# Mutating a minibinder against a MerR family transcriptional regulator

The target is a MerR family transcriptional regulator.

Target sequence: MTTLSTAAAQPSTDPPAPADAPLLTIAQVAGRTGLTAHTLRYYEQDGLLLVPVPRSSSGQRRYREEDVAWIVLVTRLRSTGMSITGVREYAELVRQGPSTEQARLDLLLRHRERVLAQLAEVTEHLGAVDRKIDIYTARLAARN

Starting binder sequence: MNFFEKIFEKLREIIKEFFEDPKDKKEGLKKADEFLKEAKDTGNWLGALSKLAKFLKILFEIDDEN

This is the structural model for those sequences.
């Protein structure tokens, strides 16, 4: 039985962070995720994060490792075409706790179907490019 | 560099290496850069890659006109 897991939400090769792991600044999270600080602020402002990001006494955002893990998941969902509204819906389901796990699964299964269909299209189009490369390679060899 | 960005770079190298007609090469690289910008602006990398792959398929087919 293939399980569609939340493994995509497990971004790190490291063991789970301890409860008092050091907090990260927005610059450190940007470095870890490849996102700009602007995008990270947008994620928080637009309701894509599970909880508000705490602030230090100087007003700096203080990200936890689990915040980073969630941000990585959001970025992967977005990069594969999930709308902002879709991600916000998913975040809201997660905030509600385990009672929504079926709805989360359903949402992710529909997303996976769209991603697989789009990937099949890309593969088809790139297959045509590969066939043309073979033609040109033979043509160039023949000109000698 | 993320997974999709690596694929974009590979497609750019294919454009440079295998188009003979300088006009087609320039047009292909321009489209690759436009779709890369779209991916960065929207965050939808798979969608932008799909558009580039479709464009290249069409461009390669036109290059063989006779």
């Amino acid at each position: 039985m293939t399980t569609l897991s939340t493994a995509a939400a497990q971004p790190s090769t490291d063991p789970p962070a301890p409860a008092d792991a050091p907090l990260l600044t927005i610059a450190q999270v940007a470095g870890r995720t490849g996102l700009t600080a602007h995008t990270l602020r947008y994620y928080e402002q637009d309701g894509l994060l599970l909880v508000p990001v705490p602030r230090s006494s100087s007003g700096q955002r203080r990200y936890r490792e689990e915040d980073v893990a969630w941000i990585v998941l959001v970025t992967r969902l977005r990069s594969t075409g999930m709308s902002i509204t879709g991600v916000r819906e998913y975040a809201e389901l997660v905030r509600q706790g385990p009672s929504t796990e079926q709805a989360r699964l359903d949402l992710l299964l529909r997303h996976r179907e769209r991603v697989l269909a789009q990937l099949a299209e890309v593969t088809e189009h790139l297959g045509a490019v590969d066939r043309k490369i073979d033609i040109y390679t033979a043509r160039l060899a023949a000109r000698n | 560099m993320n997974f999709f960005e690596k694929i974009f770079e590979k497609l750019r190298e294919i454009i440079k290496e295998f188009f003979e007609d300088p006009k087609d090469k320039k047009e292909g690289l321009k489209k690759a850069d436009e779709f890369l910008k779209e991916a960065k602006d929207t965050g939808n990398w798979l969608g932008a890659l799909s558009k580039l792959a479709k464009f290249l398929k069409i461009l390669f087919e036109i290059d063989d006109e006779n």

All structures and binding outcomes described here are computed predictions, not laboratory measurements.

## Round 1: L46Q

There is reason to expect that L46Q weakens binding to the target. In the parent, the best design so far, L46 of helix 3 lies against target T80, V115 and Q118, and its backbone hydrogen-bonds to that of target S79. The variant cannot be placed reliably on the target. A polar amide probably suits this partly nonpolar site less well than leucine, and L46 stays.

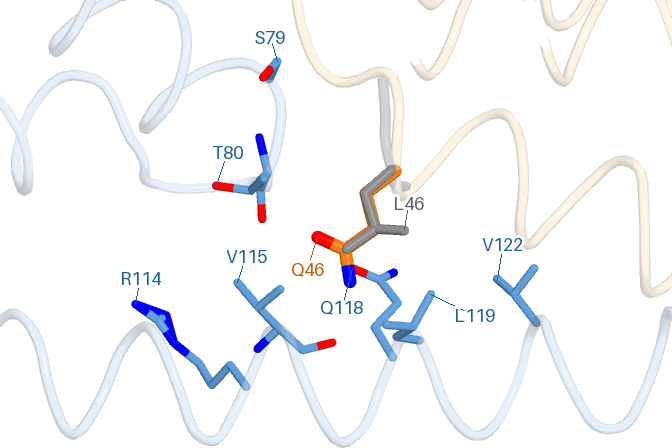
L46Q is overlaid on the parent's pose, with the old side chain gray, the new one orange, and target residues including T80, V115 and Q118 blue. Each close-up shows one of several predicted models, with close polar atoms joined by dashes; the description keeps to bonds found in a majority of the models.

## Round 2: F4K+L56F

The F4K+L56F variant is predicted to lose affinity. Binder F4, in helix 1, rests on target S79 and T80, while L56, in helix 3, only grazes target V129. No dependable bound model emerges. Lysine may forfeit useful aromatic packing, or phenylalanine may crowd position 56, but the effects cannot be separated. Neither mutation is kept.

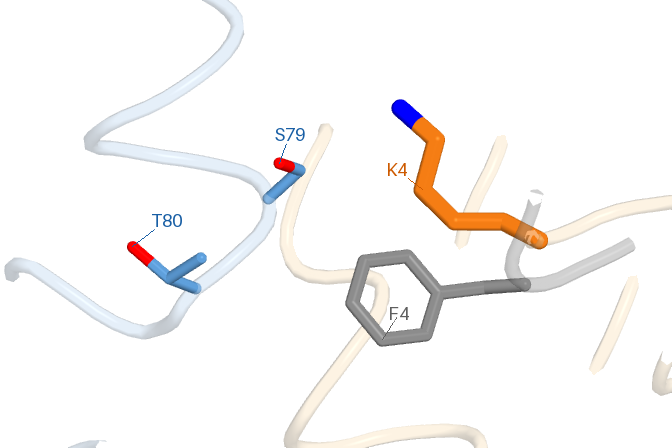
F4K is shown beside target S79 and T80.

## Round 3: K57N

On this prediction, K57N would leave binding about the same. In helix 3, the parent's lysine touches target H125 and A128, whereas the shorter asparagine retains only H125. This suggests that neither the positive charge nor the reach to A128 contributes much. The parent keeps K57.

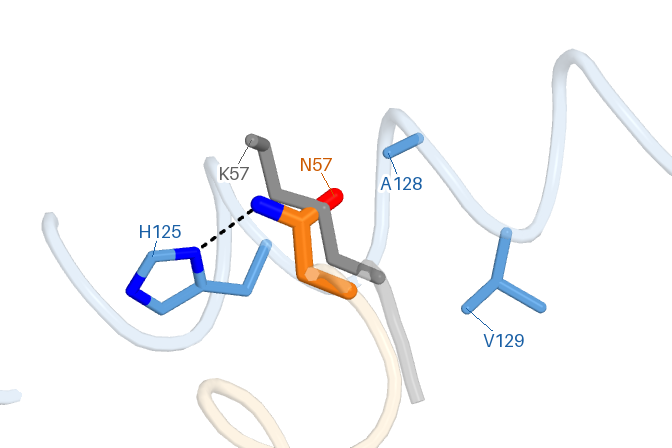
K57N is shown with target H125, A128 and V129.

## Round 4: A53N

With A53N, predicted binding worsens. Binder A53 sets its methyl group from helix 3 against target V122 and L126, and the variant has no trustworthy bound arrangement. Asparagine is probably too large or too polar for such a close approach to aliphatic side chains. Alanine stays.

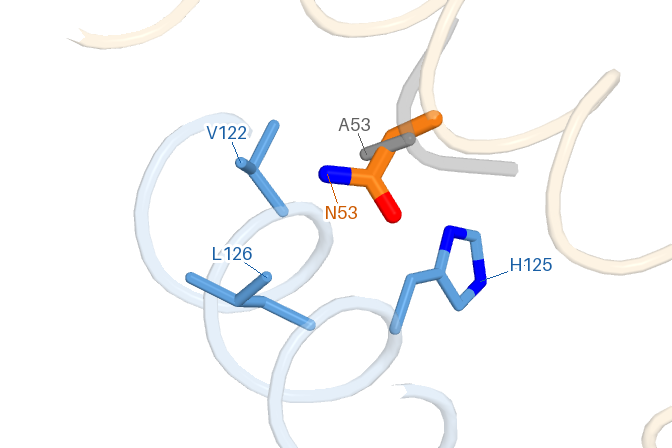
A53N is shown with target V122, H125 and L126.

## Round 5: D24L+S50K

There is reason to expect that D24L+S50K strengthens binding. In helix 3, S50 touches target Q118; the longer K50 instead lies along target E121 and V122 and forms a salt bridge with E121. Lysine suits such a site because it carries a positive charge at the end of a hydrocarbon stem. Elsewhere, binder E20 gains a salt bridge to target R139, and binder L46 gains contact with target L119.

Position 24, in helix 2, has no lasting target contact before or after. S50K is thus the likelier contributor, although it is not tested alone. Both mutations enter the new parent.

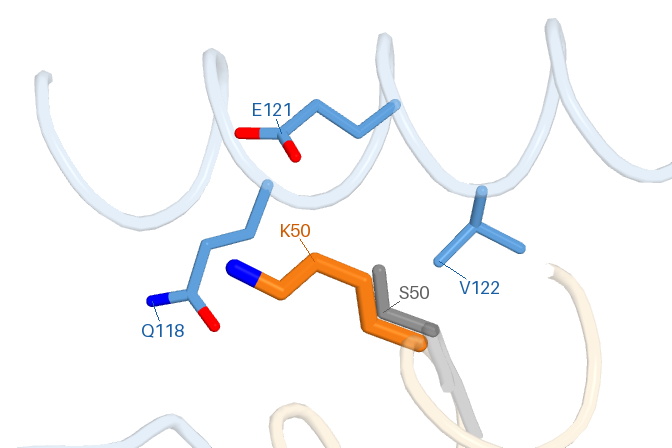
S50K is shown with target Q118, E121 and V122.

## Round 6: L49F+K54G

The L49F+K54G variant suffers a large loss of predicted affinity. In the parent's helix 3, L49 meets target V122 and K54 meets target H125; the variant yields no credible complex. The larger ring may fit poorly beside V122, while glycine removes a contacting side chain and tends to destabilize helices. Either could be responsible, and both are discarded.

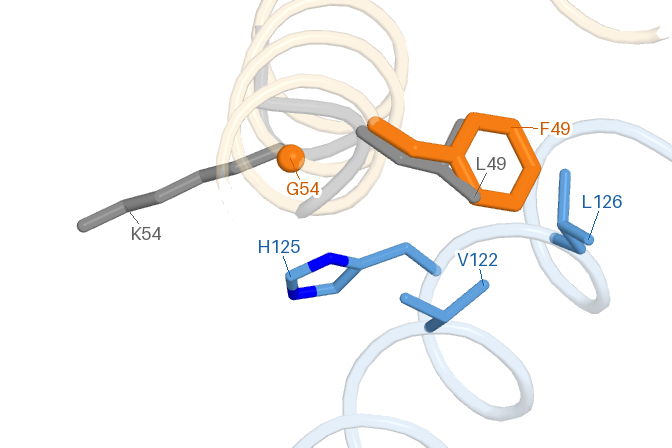
L49F+K54G is shown with target V122, H125 and L126.

## Round 7: F19V+A53G

On this prediction, F19V+A53G would make binding weaker. Binder A53 now nestles among target V122, H125 and L126, but glycine only brushes the latter two, and binder K50 loses its contact with V122. Loop position 19 makes no persistent target contact with either side chain. The missing methyl group is a plausible cause, though F19V may contribute. The parent is unchanged.

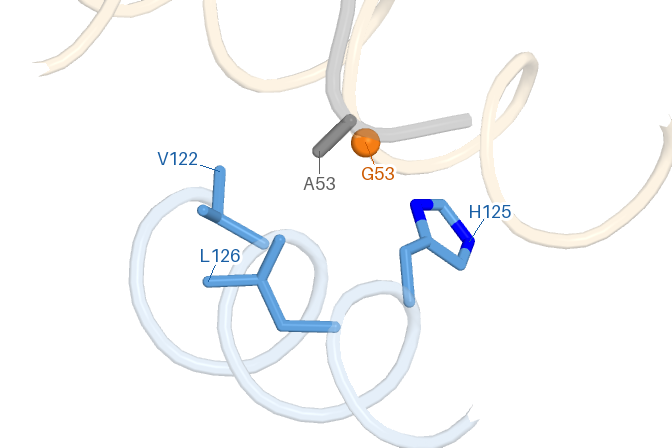
A53G is shown beside target V122, H125 and L126.

## Round 8: L46K

For L46K, the computed consequence is much weaker binding. The parent's leucine fits among target T80, V115, Q118 and L119 while its backbone bonds to target S79. With lysine, no reliable placement is found. Burying a charge where none of these neighbors can balance it is probably costly, so L46 is retained.

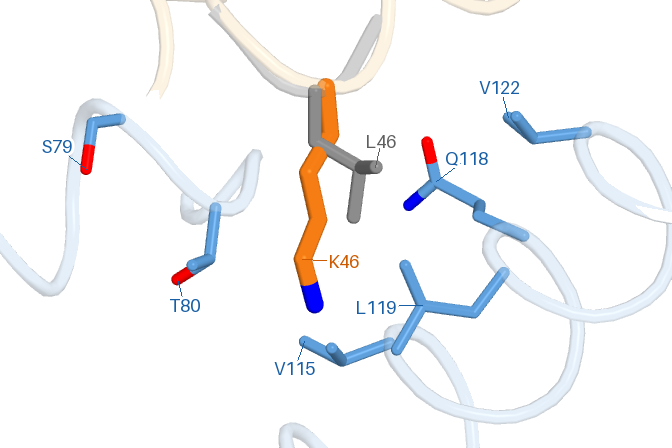
L46K is overlaid on the parent's pose near target T80, V115, Q118 and L119.

## Round 9: L46F

There is reason to expect that L46F makes binding far weaker. Phenylalanine keeps this binder position hydrophobic, yet no convincing complex results. The site formed by target T80, V115, Q118 and L119 apparently selects for shape as well, accepting a branched aliphatic group more readily than a broad, rigid ring. The parent stands.

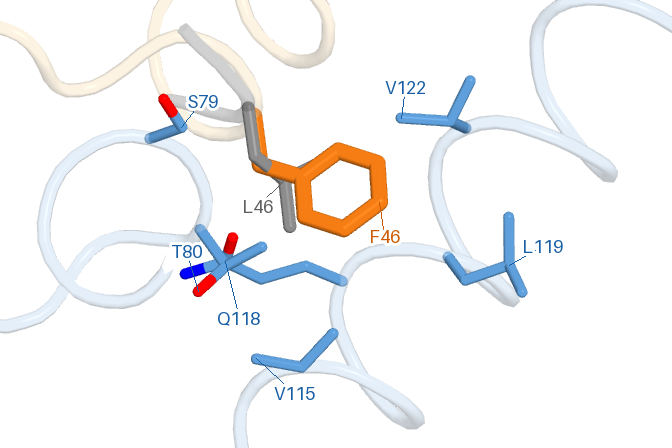
L46F is shown among target residues including T80, V115, Q118 and L119.

## Round 10: K26E+A32L

The K26E+A32L variant is predicted to gain affinity. Both positions lie in binder helix 2, and neither holds a target contact before or after, so the contacts do not explain the gain. Altered surface charge or fuller packing within the binder might steady its fold, but that is conjecture. The pair is carried forward.

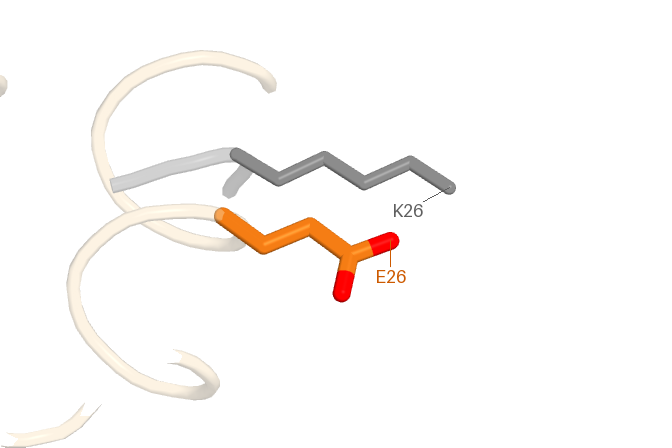
K26E is shown with no target residue near enough to draw.

## Round 11: F35Y

On this prediction, F35Y would make little difference to binding. The mutation adds a hydroxyl to an aromatic ring in binder helix 2. Neither ring consistently touches the target, which fits the neutral result. The parent keeps F35.

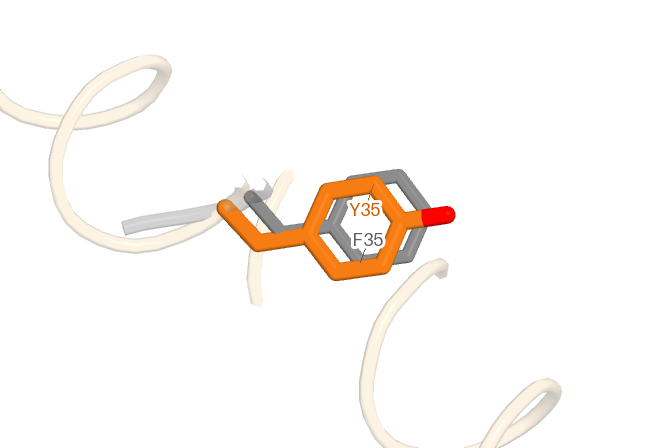
F35Y is shown with no target residue in drawing range.

## Round 12: F19L

With F19L, modelled binding improves. This binder loop residue has no sustained target contact as phenylalanine or leucine, leaving the gain without a direct explanation. It lies between the contacting binder residues F18 and E20, so it might influence their positioning. The earlier valine came paired with A53G and cannot show whether smaller side chains generally help here. L19 joins the parent.

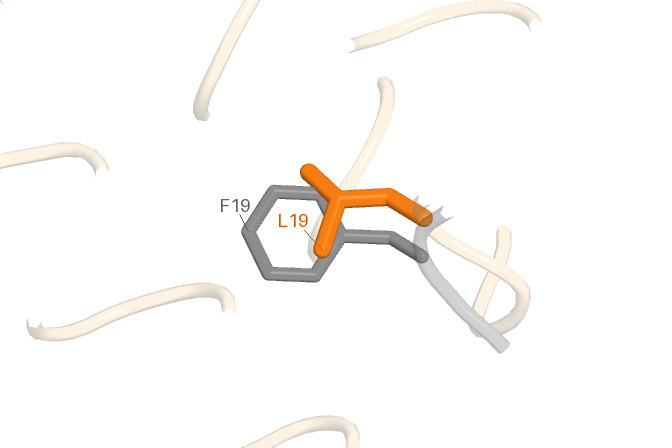
F19L is shown without target residues, none being close enough.

## Round 13: F35Y

There is reason to expect that F35Y, now made in the parent carrying L19, leaves binding about as strong as before. Again, neither side chain at this helix 2 position engages the target steadily. The hydroxyl appears to be tolerated in both backgrounds without benefit, and it is not adopted.

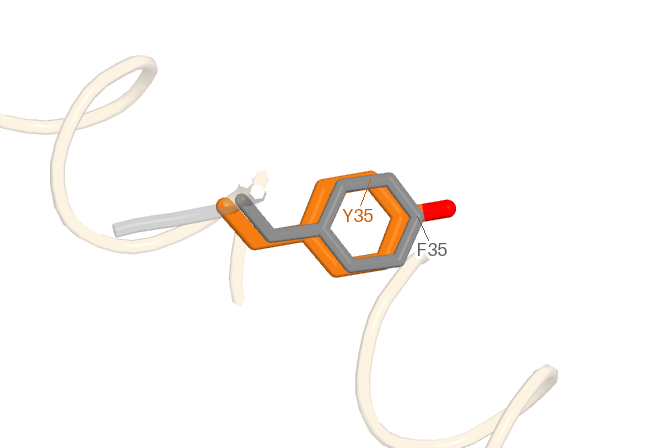
F35Y is shown with no target residue close enough to include.

## Round 14: F18I+K54E

The F18I+K54E variant is expected to lose affinity. In binder helix 1, F18 lies against target I133 and Y136; isoleucine keeps both and adds target K132. In helix 3, E54 touches target H125 just as K54 does. No partner is lost, so the contacts alone do not account for the result. The aromatic ring may pack better, or the charge reversal may be unfavorable. Neither mutation is kept.

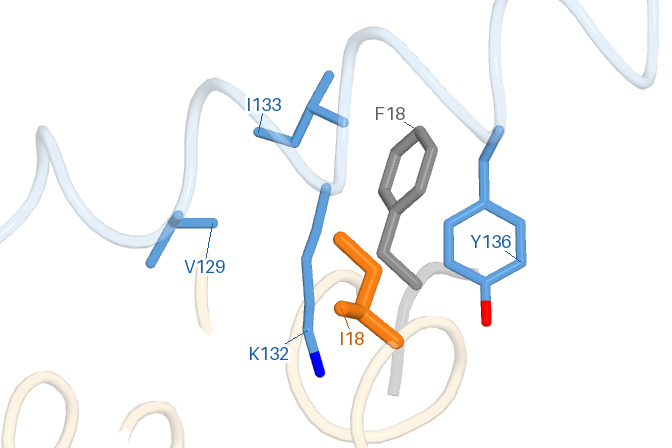
F18I is shown with target V129, K132, I133 and Y136.

## Round 15: E20P+A53R

On this prediction, E20P+A53R would make binding far weaker. The parent's loop residue E20 leans on target Y136, hydrogen-bonds to it and forms a salt bridge with target R139. Binder A53 sits close against target V122, H125 and L126. The variant's position on the target is uncertain. Proline cannot supply glutamate's polar interactions, and arginine probably overfills the space around alanine, so either could do the damage. Both are dropped.

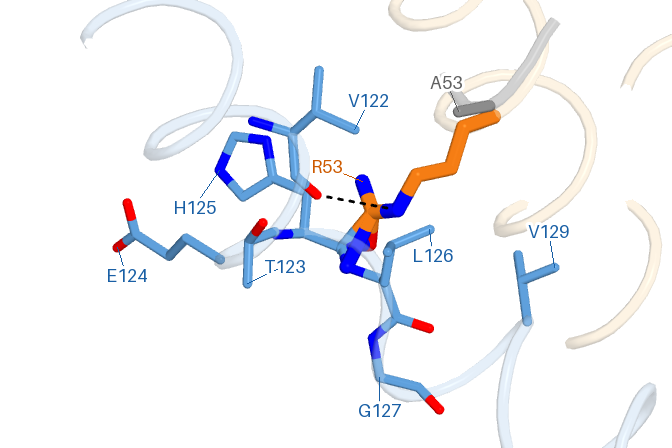
A53R is shown with target residues including V122, H125, L126 and V129.

## Round 16: L46F

When L46F is made in the current parent, predicted binding again worsens sharply. Leucine still occupies the site lined by target T80, V115, Q118 and L119, and phenylalanine again gives no dependable complex. The intervening changes at binder positions 19, 26 and 32 do not seem to ease the presumed mismatch in shape. L46 remains.

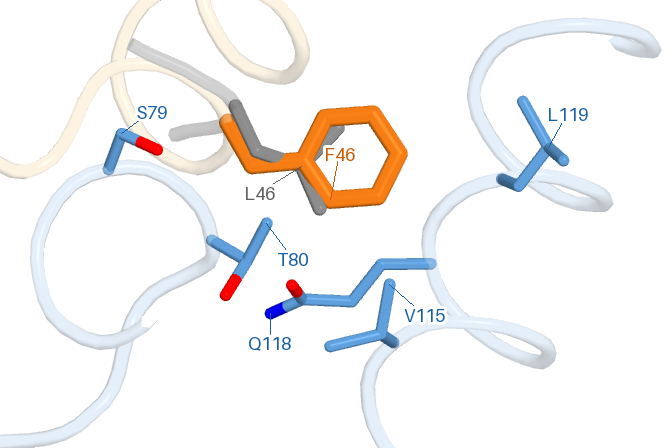
L46F is shown with target S79, T80, V115, Q118 and L119.

## Round 17: I7Q

There is reason to expect that I7Q makes binding stronger. Neither residue at this helix 1 position maintains contact with the target, so the interface offers no direct explanation. Glutamine generally favors helices more than β-branched isoleucine does, and it tolerates solvent better; either property might help. Q7 is carried forward.

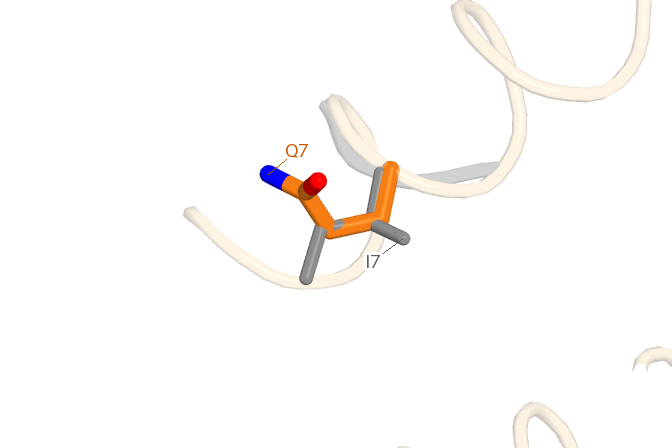
I7Q is shown with no target residue near enough to appear.

## Round 18: L46N+F60Y

The L46N+F60Y variant is predicted to lose much of its affinity. In the parent's helix 3, L46 fills the site around target V115 and L119, and F60 rests against target V129 and K132. The variant cannot be modelled reliably in a bound state. A short, polar residue at 46 is the likelier cause given the other substitutions there, but the effect of F60Y is not isolated. Neither is retained.

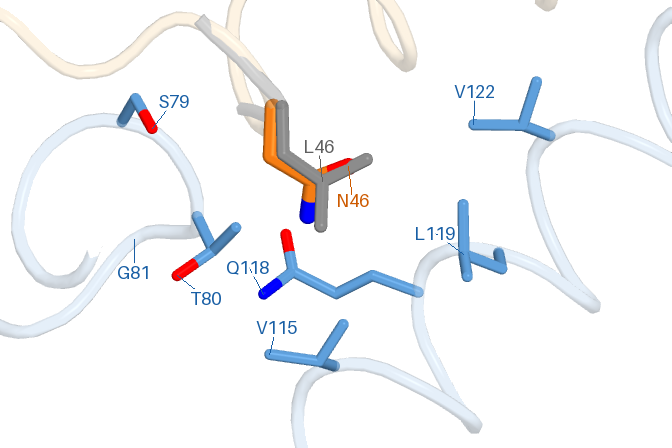
L46N is overlaid on the parent's pose near target T80, V115, Q118 and L119.

## The final design

The best design overall carries I7Q+F19L+D24L+K26E+A32L+S50K. It is predicted to bind far better than the starting design, and its interface is modelled with confidence.

Final binder sequence: MNFFEKQFEKLREIIKEFLEDPKLKEEGLKKLDEFLKEAKDTGNWLGALKKLAKFLKILFEIDDEN

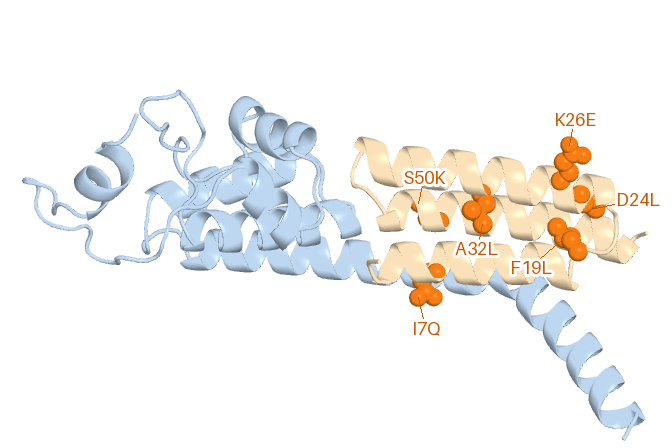
The final complex is shown with the target pale blue, the binder pale orange and the side chains that differ from the start as orange spheres.

## What the predictions favor for this target

The predictions favor a binder whose helix 3 lies along the target's helical surface from V115 to K132. The clearest preference is for leucine at binder position 46, facing target T80, V115, Q118 and L119. Position 53 does best as alanine against target V122, H125 and L126. Lysine at 50 offers a charge partner for target E121, although its predicted benefit is seen only together with D24L. Binder L49 and F60 supply nonpolar contacts, K54 meets target H125, and position 57 accepts lysine or asparagine.

Around this core, binder F4 covers target S79 and T80, while binder T42, G43, W45 and L46 make backbone hydrogen bonds to target R78 or S79. At the other end, binder I14 and F18 meet target I133, binder E20 hydrogen-bonds to target Y136, and the acidic binder residues D63 and D64 pair with target K132. These contacts appear in the final model, but no round isolates their value.

Positions without steady target contacts also deserve attention, since I7Q, F19L and the K26E+A32L pair each improve predicted binding. The predictions argue against polar, charged or aromatic residues at 46 and against asparagine at 53. On the weaker evidence of paired mutations, they also discourage glycine or arginine at 53 and glycine or glutamate at 54.